# Side-chain changes in a minibinder against a response regulatory domain

The target is a response regulatory domain-containing protein from Alphaproteobacteria, or possibly one domain of it.

Target sequence: MSHILIIEDDPFVAITIEDILREQGASSVSIAASQTEAVDAALVQRPDLITSDVRLADGSGPLAVRAIHEKLGPIPVIFITGTPAECSPRAPEDIILAKPLDHKAMAIAFRQATGQGCE

Starting minibinder, 94 residues: GKVERELEKLIKKIEKEIREIKKKIKKRYKDYEGLSKKERERHERNVRILMRLQPILIKARVQLSRERQFGPLPQGQANVAAMQKELAELKAQR

Backbone model:
């Protein structure tokens, strides 16, 4: 059973990510559109994986992720960005995907981040 | 308690509304280029409603977690009533 936190302020992108992850075996999903909402959602139910936009209208995906990690410890992350060529240095284990999302790329990233989607 | 039960009911109502609005958004997205101006406005309204429902759901879940752990909380009924009012306002916009 896996619980996924999606940090994304574009509802269509969030729905698309949710559909792909549920198809790959995610059992529950929370969607947060801001840094504050993301931290709150993670504290209510610790996610096994975080997917995060890099830029949020009201905050930053990387800052939200950092706050969650500070409170809950390490959790795998997939960052999603409209400008992958502008990727800043990240932790070596972070996965970066481009918008518009490729369904196959997202499925591969999910399996990589969760250790192959076992269960 | 009473506040905890009301929060559980509120969360289920919000989850239902989110499921319904997501279906409308997904249906319209496939046809977006063919939509009339009126249909595009309705799609954009559905998107805005979803953007409002998601933080209410998170807030309700946070409040429920706190009520279960520490409750009853002094402002519990007031917080539930505020979220119920906001949900009702959003449903009226449909």
């Amino acid at each position: 059973m896996s619980h996924i936190l999606i940090i994304e302020d574009d509802p269509f992108v969030a729905i698309t990510i949710e559909d792909i992850l549920r198809e790959q075996g995610a059992s529950s999903v929370s969607i947060a559109a801001s840094q504050t909402e993301a931290v709150d959602a993670a504290l209510v139910q610790r996610p096994d994986l975080i997917t995060s936009d890099v830029r949020l209208a009201d905050g930053s995906g990387p800052l939200a992720v950092r706050a969650i990690h500070e409170k809950l410890g390490p959790i795998p992350v997939i960052f999603i960005t409209g400008t992958p060529a502008e990727c800043s240095p990240r932790a070596p284990e972070d996965i970066i995907l481009a918008k518009p999302l490729d369904h196959k790329a997202m499925a591969i990233a999910f399996r990589q981040a969760t250790g192959q989607g076992c269960e | 308690g009473k506040v905890e039960r009301e929060l559980e009911k509120l969360i289920k109502k919000i989850e239902k509304e989110i499921r319904e609005i997501k279906k409308k958004i997904k249906k319209r997205y496939k046809d977006y280029e063919g939509l009339s101006k009126k249909e595009r406005e309705r799609h954009e309204r559905n998107v805005r409603i979803l953007m409002r429902l998601q933080p209410i759901l998170i807030k309700a879940r946070v409040q429920l977690s706190r009520e279960r752990q520490f409750g009853p909380l002094p402002q519990g009924q007031a917080n539930v009533a505020a979220m119920q009012k906001e949900l009702a306002e959003l449903k009226a916009q449909r």

The site spans two target helices and the strand residues beside them. One helix presents nonpolar P11, F12 and I15, followed by charged E18, D19 and R22. A strand supplies S30, I31 and A32, and the other helix mixes acidic E37 and D40 with nonpolar A41 and V44. The binder meets this surface with its own first two helices.

All structures and outcomes here come from computation, and none has been measured in an experiment. Each trial is built on and compared with the current lead, which at first is the starting design.

## Trial 1: P55->K

P55, in the binder's second helix, rests against target E37. With lysine there, predicted binding is essentially unchanged, and the mutation is not kept. K55 preserves the contact and adds a salt bridge to E37. An exposed ion pair may gain little because both partners already interact well with water.

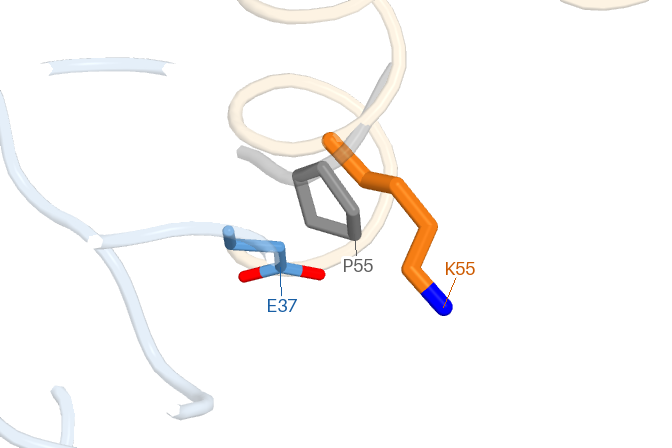
P55->K beside target E37, with the old side chain in gray, the new one in orange and the target in blue. These views use one predicted model apiece and draw its polar contacts as dashes; only those that persist from model to model count as bonds in the text.

## Trial 2: K22->R

In the binder's first helix, K22 lies against target I15 and forms a salt bridge with E18. The arginine variant is predicted to bind worse, so lysine stays. No reliable pose emerges. Since the charge is conserved, the broader shape of the arginine tip may be the difficulty.

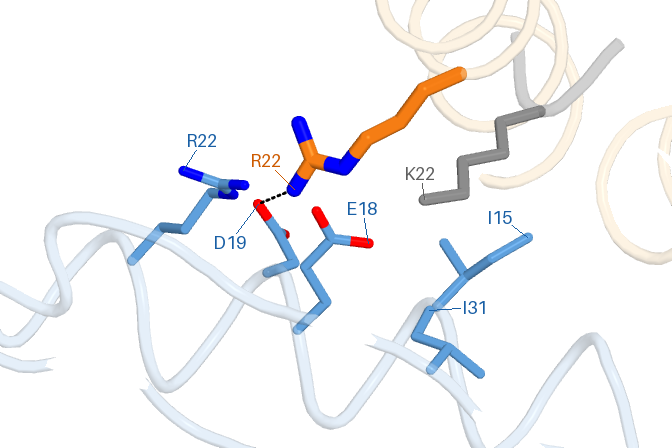
K22->R with target I15, E18, D19, R22 and I31.

## Trial 3: Y29->D + V47->W

Binder Y29, in the first helix, touches target F12, while V47, in the second, touches target P11. Predicted binding is greatly reduced, and the pair is dropped. The variant cannot be placed with confidence. Aspartate beside a nonpolar ring and a bulky tryptophan against P11 are both plausible costs.

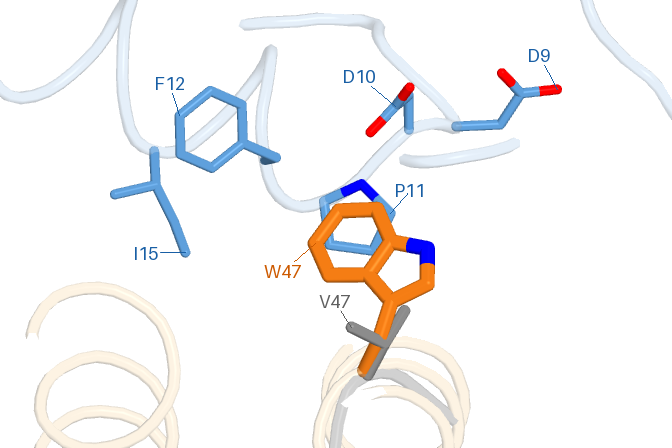
V47->W laid onto the earlier design's pose, near target P11, F12 and I15.

## Trial 4: Q54->Y + I58->Y

Along the binder's second helix, Q54 meets target I31, and I58 sits among target A32, E37 and A41. The double tyrosine variant is predicted to bind far worse and is set aside. Its pose is uncertain. Two large rings could hold the helix away from the target, though neither can be blamed individually.

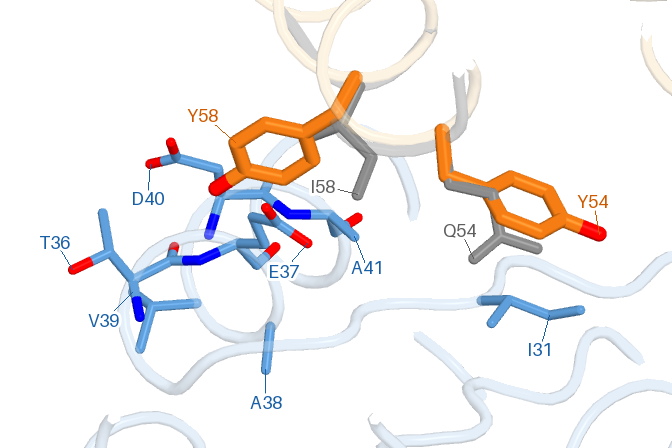
Q54->Y + I58->Y laid onto the earlier design's pose, near target I31, E37, D40 and A41.

## Trial 5: I58->W

This mutation alters only the binder isoleucine that contacts target A32, E37 and A41. Predicted binding falls sharply, and I58 is retained. There is no dependable model of the new contacts. The small target alanines probably let the helix approach closely, leaving room for isoleucine but not for an indole ring.

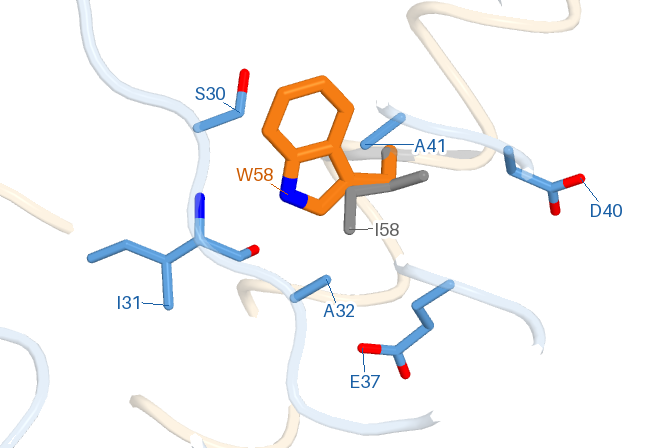
I58->W superimposed on the earlier design's pose, with target A32, E37 and A41.

## Trial 6: I58->W + V62->F

The same tryptophan is combined with a change one turn along, where binder V62 touches target D40 and V44. This variant is predicted to bind far worse than the current lead and is discarded. It too lacks a trustworthy pose. W58 alone suffices for a large loss, so little can be inferred about F62.

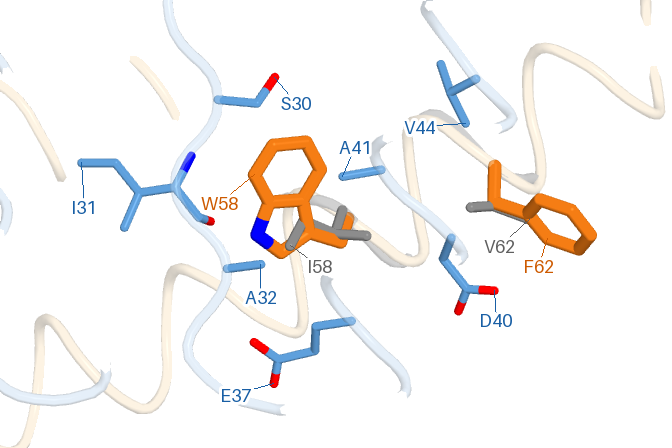
I58->W + V62->F laid onto the earlier design's pose, with target A32, E37, D40, A41 and V44.

## Trial 7: P55->E + I58->K

Binder P55 and I58 both contact target E37, and I58 also reaches A32 and A41. Predicted binding is much reduced, and neither charge is kept. With the binding geometry unresolved, two explanations remain open: E55 may repel target E37, and K58 may bury a charge against the alanines.

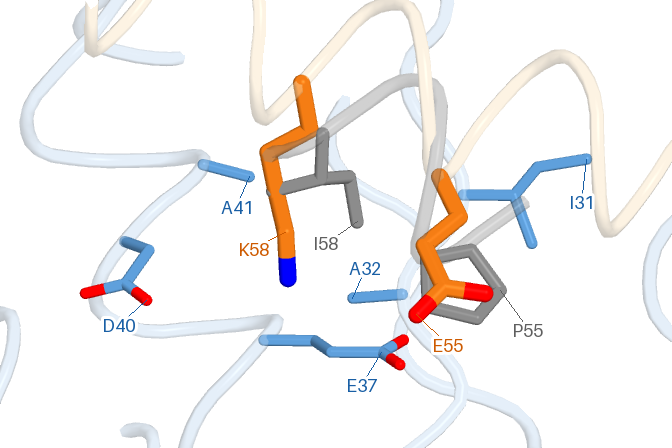
P55->E + I58->K with target I31, A32, E37, D40 and A41.

## Trial 8: Q54->I + V62->K

Binder Q54 borders target I31, and V62 lies on target D40 and V44. The result is a large drop in predicted binding, so the current lead stands. No convincing pose is found. Lysine could in principle pair with D40 but may cover V44 poorly, and the effect of I54 cannot be separated.

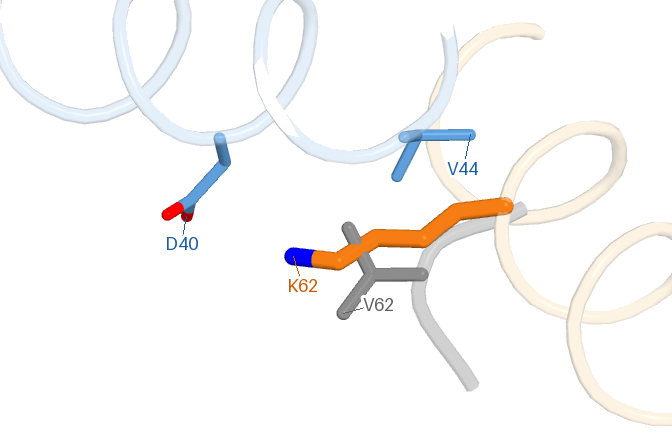
V62->K beside target D40 and V44.

## Trial 9: V62->Q

Here the binder's contact with target D40 and V44 changes on its own. The variant is predicted to bind far worse, and valine remains. Although the complex cannot be modelled reliably, the result suggests that a compact nonpolar group suits this spot better than a longer, polar amide.

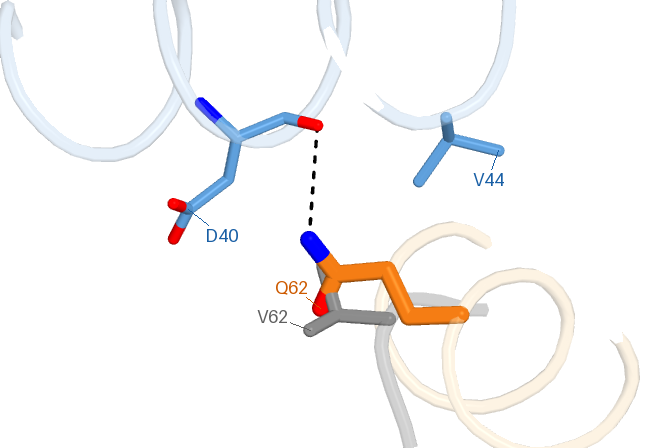
V62->Q beside target D40 and V44.

## Trial 10: L50->Y + P55->K

L50, in the binder's second helix, only grazes target P11 and I15, while P55 contacts target E37. Predicted binding is greatly improved, and both mutations enter the current lead.

Y50 now packs against target I15, K55 lies along E37, and binder K22 gains a salt bridge to target D19. Because P55->K alone makes little difference, the tyrosine is the likelier source of the gain, perhaps with help from the lysine. Its ring appears to cover nonpolar surface that leucine scarcely reaches.

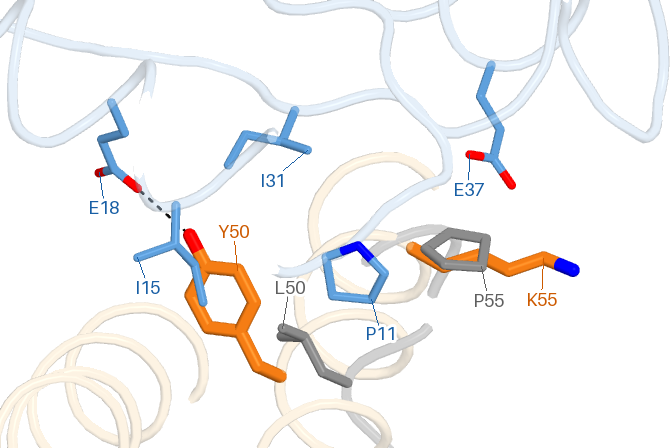
L50->Y + P55->K with target P11, I15, E18, I31 and E37.

## Trial 11: Y29->I + V62->T

Binder Y29 leans on target F12, and V62 on target D40 and V44. The pair reduces predicted binding and is not carried forward. I29 still contacts F12, but T62 makes only marginal contact with its partners, while binder R61 settles against V44. Exchanging a valine methyl for a hydroxyl may loosen the packing at position 62.

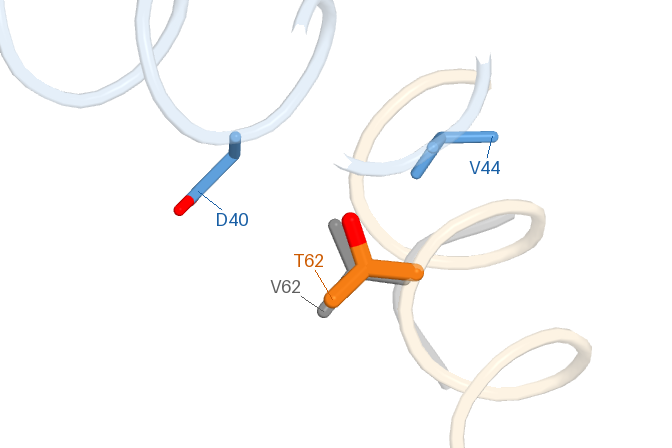
V62->T beside target D40 and V44.

## Trial 12: M51->V + Q54->L

In the binder's second helix, M51 covers target P11 and Q54 meets target I31. Predicted binding is about the same, so the current lead stays. L54 maintains the I31 contact, the shorter V51 hardly reaches P11, and binder K55 loses its packing against target E37. Either these losses matter little or leucine's nonpolar match with I31 offsets them.

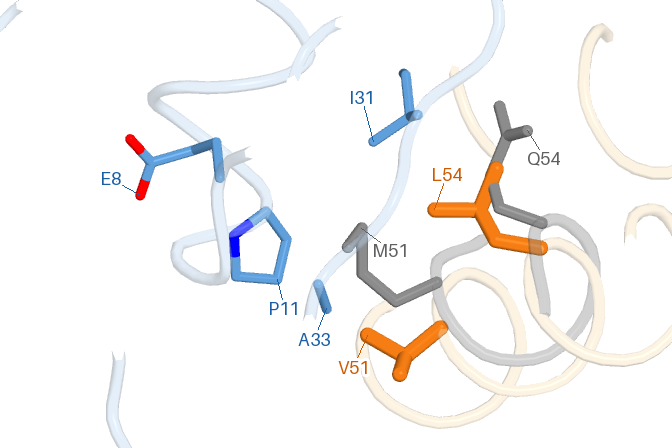
M51->V + Q54->L with target E8, P11, I31 and A33.

## Trial 13: Y29->I + A60->L

Binder Y29 contacts target F12, whereas A60, in the second helix, has no consistent target partner. The variant is predicted to bind about equally well and is not adopted. I29 holds the F12 contact, L60 also finds no lasting partner, and binder M51 gains contact with target D9. The apparent tolerance of I29 points to T62 as the likelier cost in trial 11.

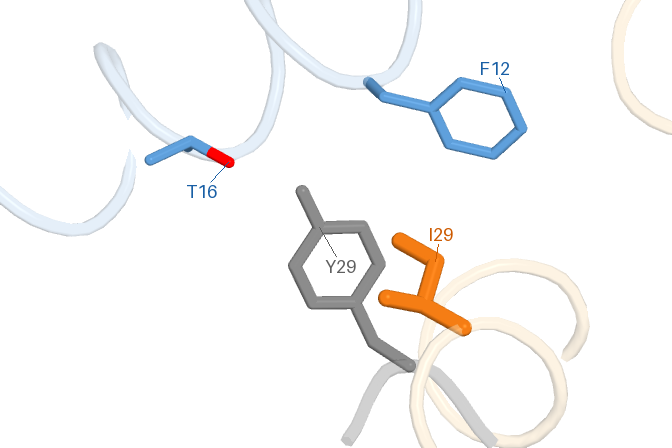
Y29->I with target F12 and T16.

## Trial 14: K22->A + R61->P

Binder K22 touches target I15 and bridges to E18 and D19, close to the like charge of target R22. Binder R61 just brushes target S30 and V44. Predicted binding is severely reduced, and both mutations are rejected. No reliable pose is available, but alanine cannot form the salt bridges, and proline may distort the second helix next to V62.

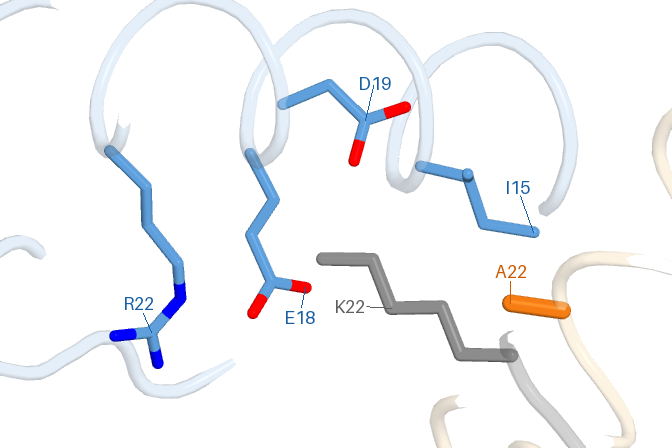
K22->A with target I15, E18, D19 and R22.

## Trial 15: Q54->N + V62->M

Binder Q54 rests on target I31, and V62 on target D40 and V44. This combination is predicted to bind far worse, leaving the current lead in place. The shorter N54 nearly loses I31, while M62 still contacts both partners. Reduced reach at position 54 is a plausible cause, though flexible methionine may also fit less well than valine.

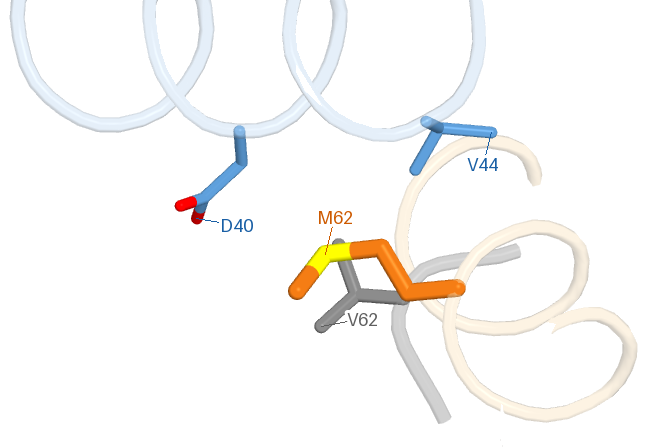
V62->M beside target D40 and V44.

## Trial 16: Y50->A + M51->R

Binder Y50 and M51 cover target I15 and P11, respectively. A large loss of predicted binding follows, and neither mutation is kept. The pose is uncertain. Alanine removes the aromatic ring and arginine brings a charge to a nonpolar contact, so either could be responsible.

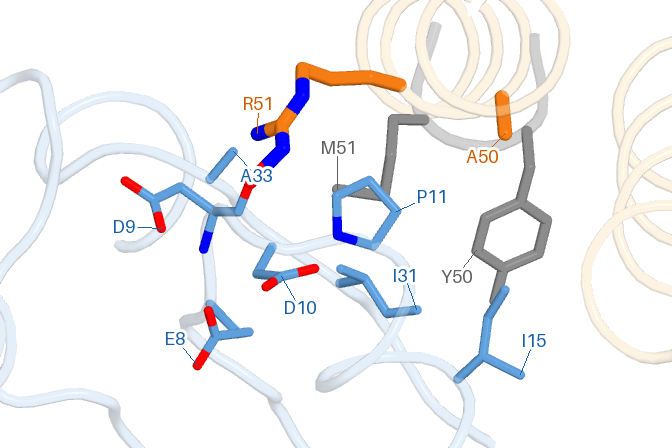
Y50->A + M51->R with target D9, P11, I15, I31 and A33.

## Trial 17: Q54->F

Phenylalanine replaces the binder glutamine that lies on target I31. The variant is predicted to bind better and becomes the current lead.

F54 spans both S30 and I31, and its flat nonpolar ring probably covers the target strand more fully. Contacts shift elsewhere too: binder V47, M51 and I58 gain target I15, A14 and D40, respectively, while binder K26 loses its salt bridge to target D19 and Y29 leaves target F12. An aromatic ring can evidently fit at position 54, so the loss in trial 4 may stem from Y58 or from the hydroxyl of Y54.

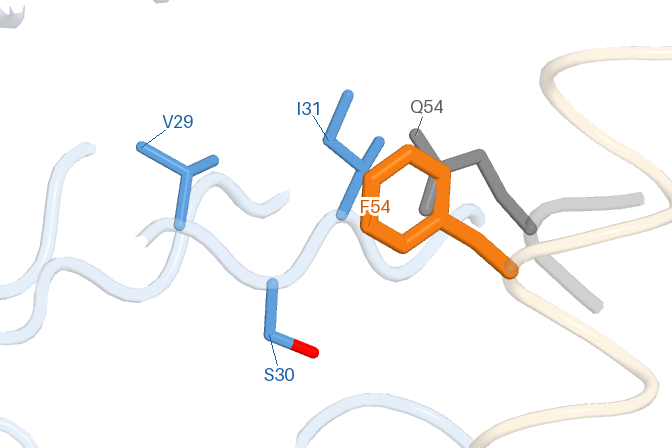
Q54->F with target V29, S30 and I31.

## Trial 18: V47->G + F54->Q

Binder V47 now contacts target P11, F12 and I15, and F54 covers target S30 and I31. With glycine at 47 and glutamine restored at 54, predicted binding is improved, and both changes are kept.

G47 only skims P11 and F12, and Q54 contacts I31. In the binder's first helix, K22 and K26 gain packing against target I15, as does I25 against F12. Binder Y50 loses a hydrogen bond to target E18, and M51 loses target A14 and I31.

This variant differs from the trial 10 design only by V47->G and ranks above it by way of trial 17, which points to glycine as the helpful change. Glycine usually destabilizes a helix, but removing the side chain here may let the first helix settle closer to the target.

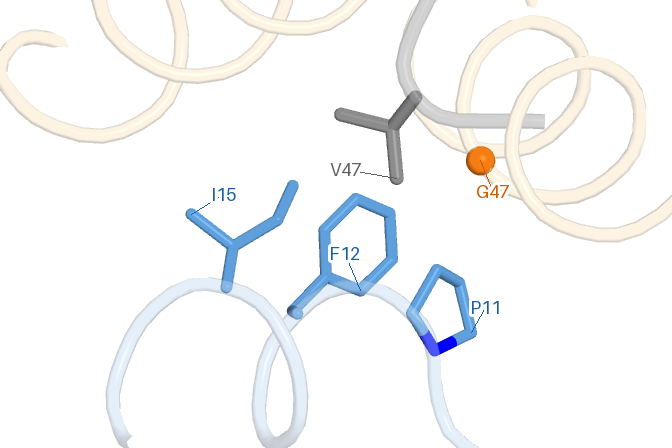
V47->G with target P11, F12 and I15.

## The resulting design: V47->G + L50->Y + P55->K

The trial 18 variant is the best overall. It is predicted to bind far better than the start, and its interface is modelled with confidence.

Final sequence: GKVERELEKLIKKIEKEIREIKKKIKKRYKDYEGLSKKERERHERNGRIYMRLQKILIKARVQLSRERQFGPLPQGQANVAAMQKELAELKAQR

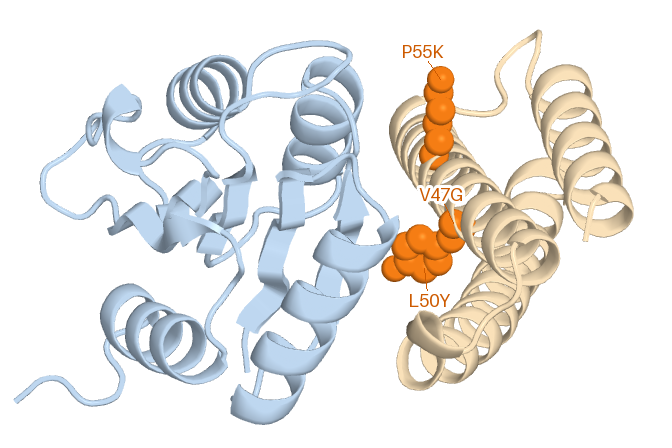
The whole final complex, with the target in pale blue, the binder in pale orange and the changes V47->G + L50->Y + P55->K as orange spheres.

## What this target wants from a binder

The predictions favor broad coverage of the target's nonpolar P11, F12 and I15. Binder Y50 reaches P11, I15 and I31, and M51 lies across D9, P11 and A33. Binder I25, H43 and E44 surround target F12, with glycine preferred to valine at position 47. At the acidic edge, lysines at binder positions 22 and 26 lay their hydrocarbon stems on target I15 and pair with D19, and K22 also pairs with E18. Arginine is a poorer choice at 22.

Further along the second helix, position 54 appears to need enough reach to contact target I31. Glutamine serves, and phenylalanine is predicted to do better alongside V47, though it is untested with G47. K55 is compatible with target E37 but adds little alone. Compact, branched, nonpolar I58 and V62 are favored against the target helix that runs through E37 and V44, and every variant that replaces either is predicted to bind worse.

The clearest things to avoid are tryptophan at 58 and glutamine at 62. Paired mutations also argue, less decisively, against charges at 29, 51, 58 or 62, an acid at 55, bulk at 47, proline at 61, and shortening K22, Y50 or Q54.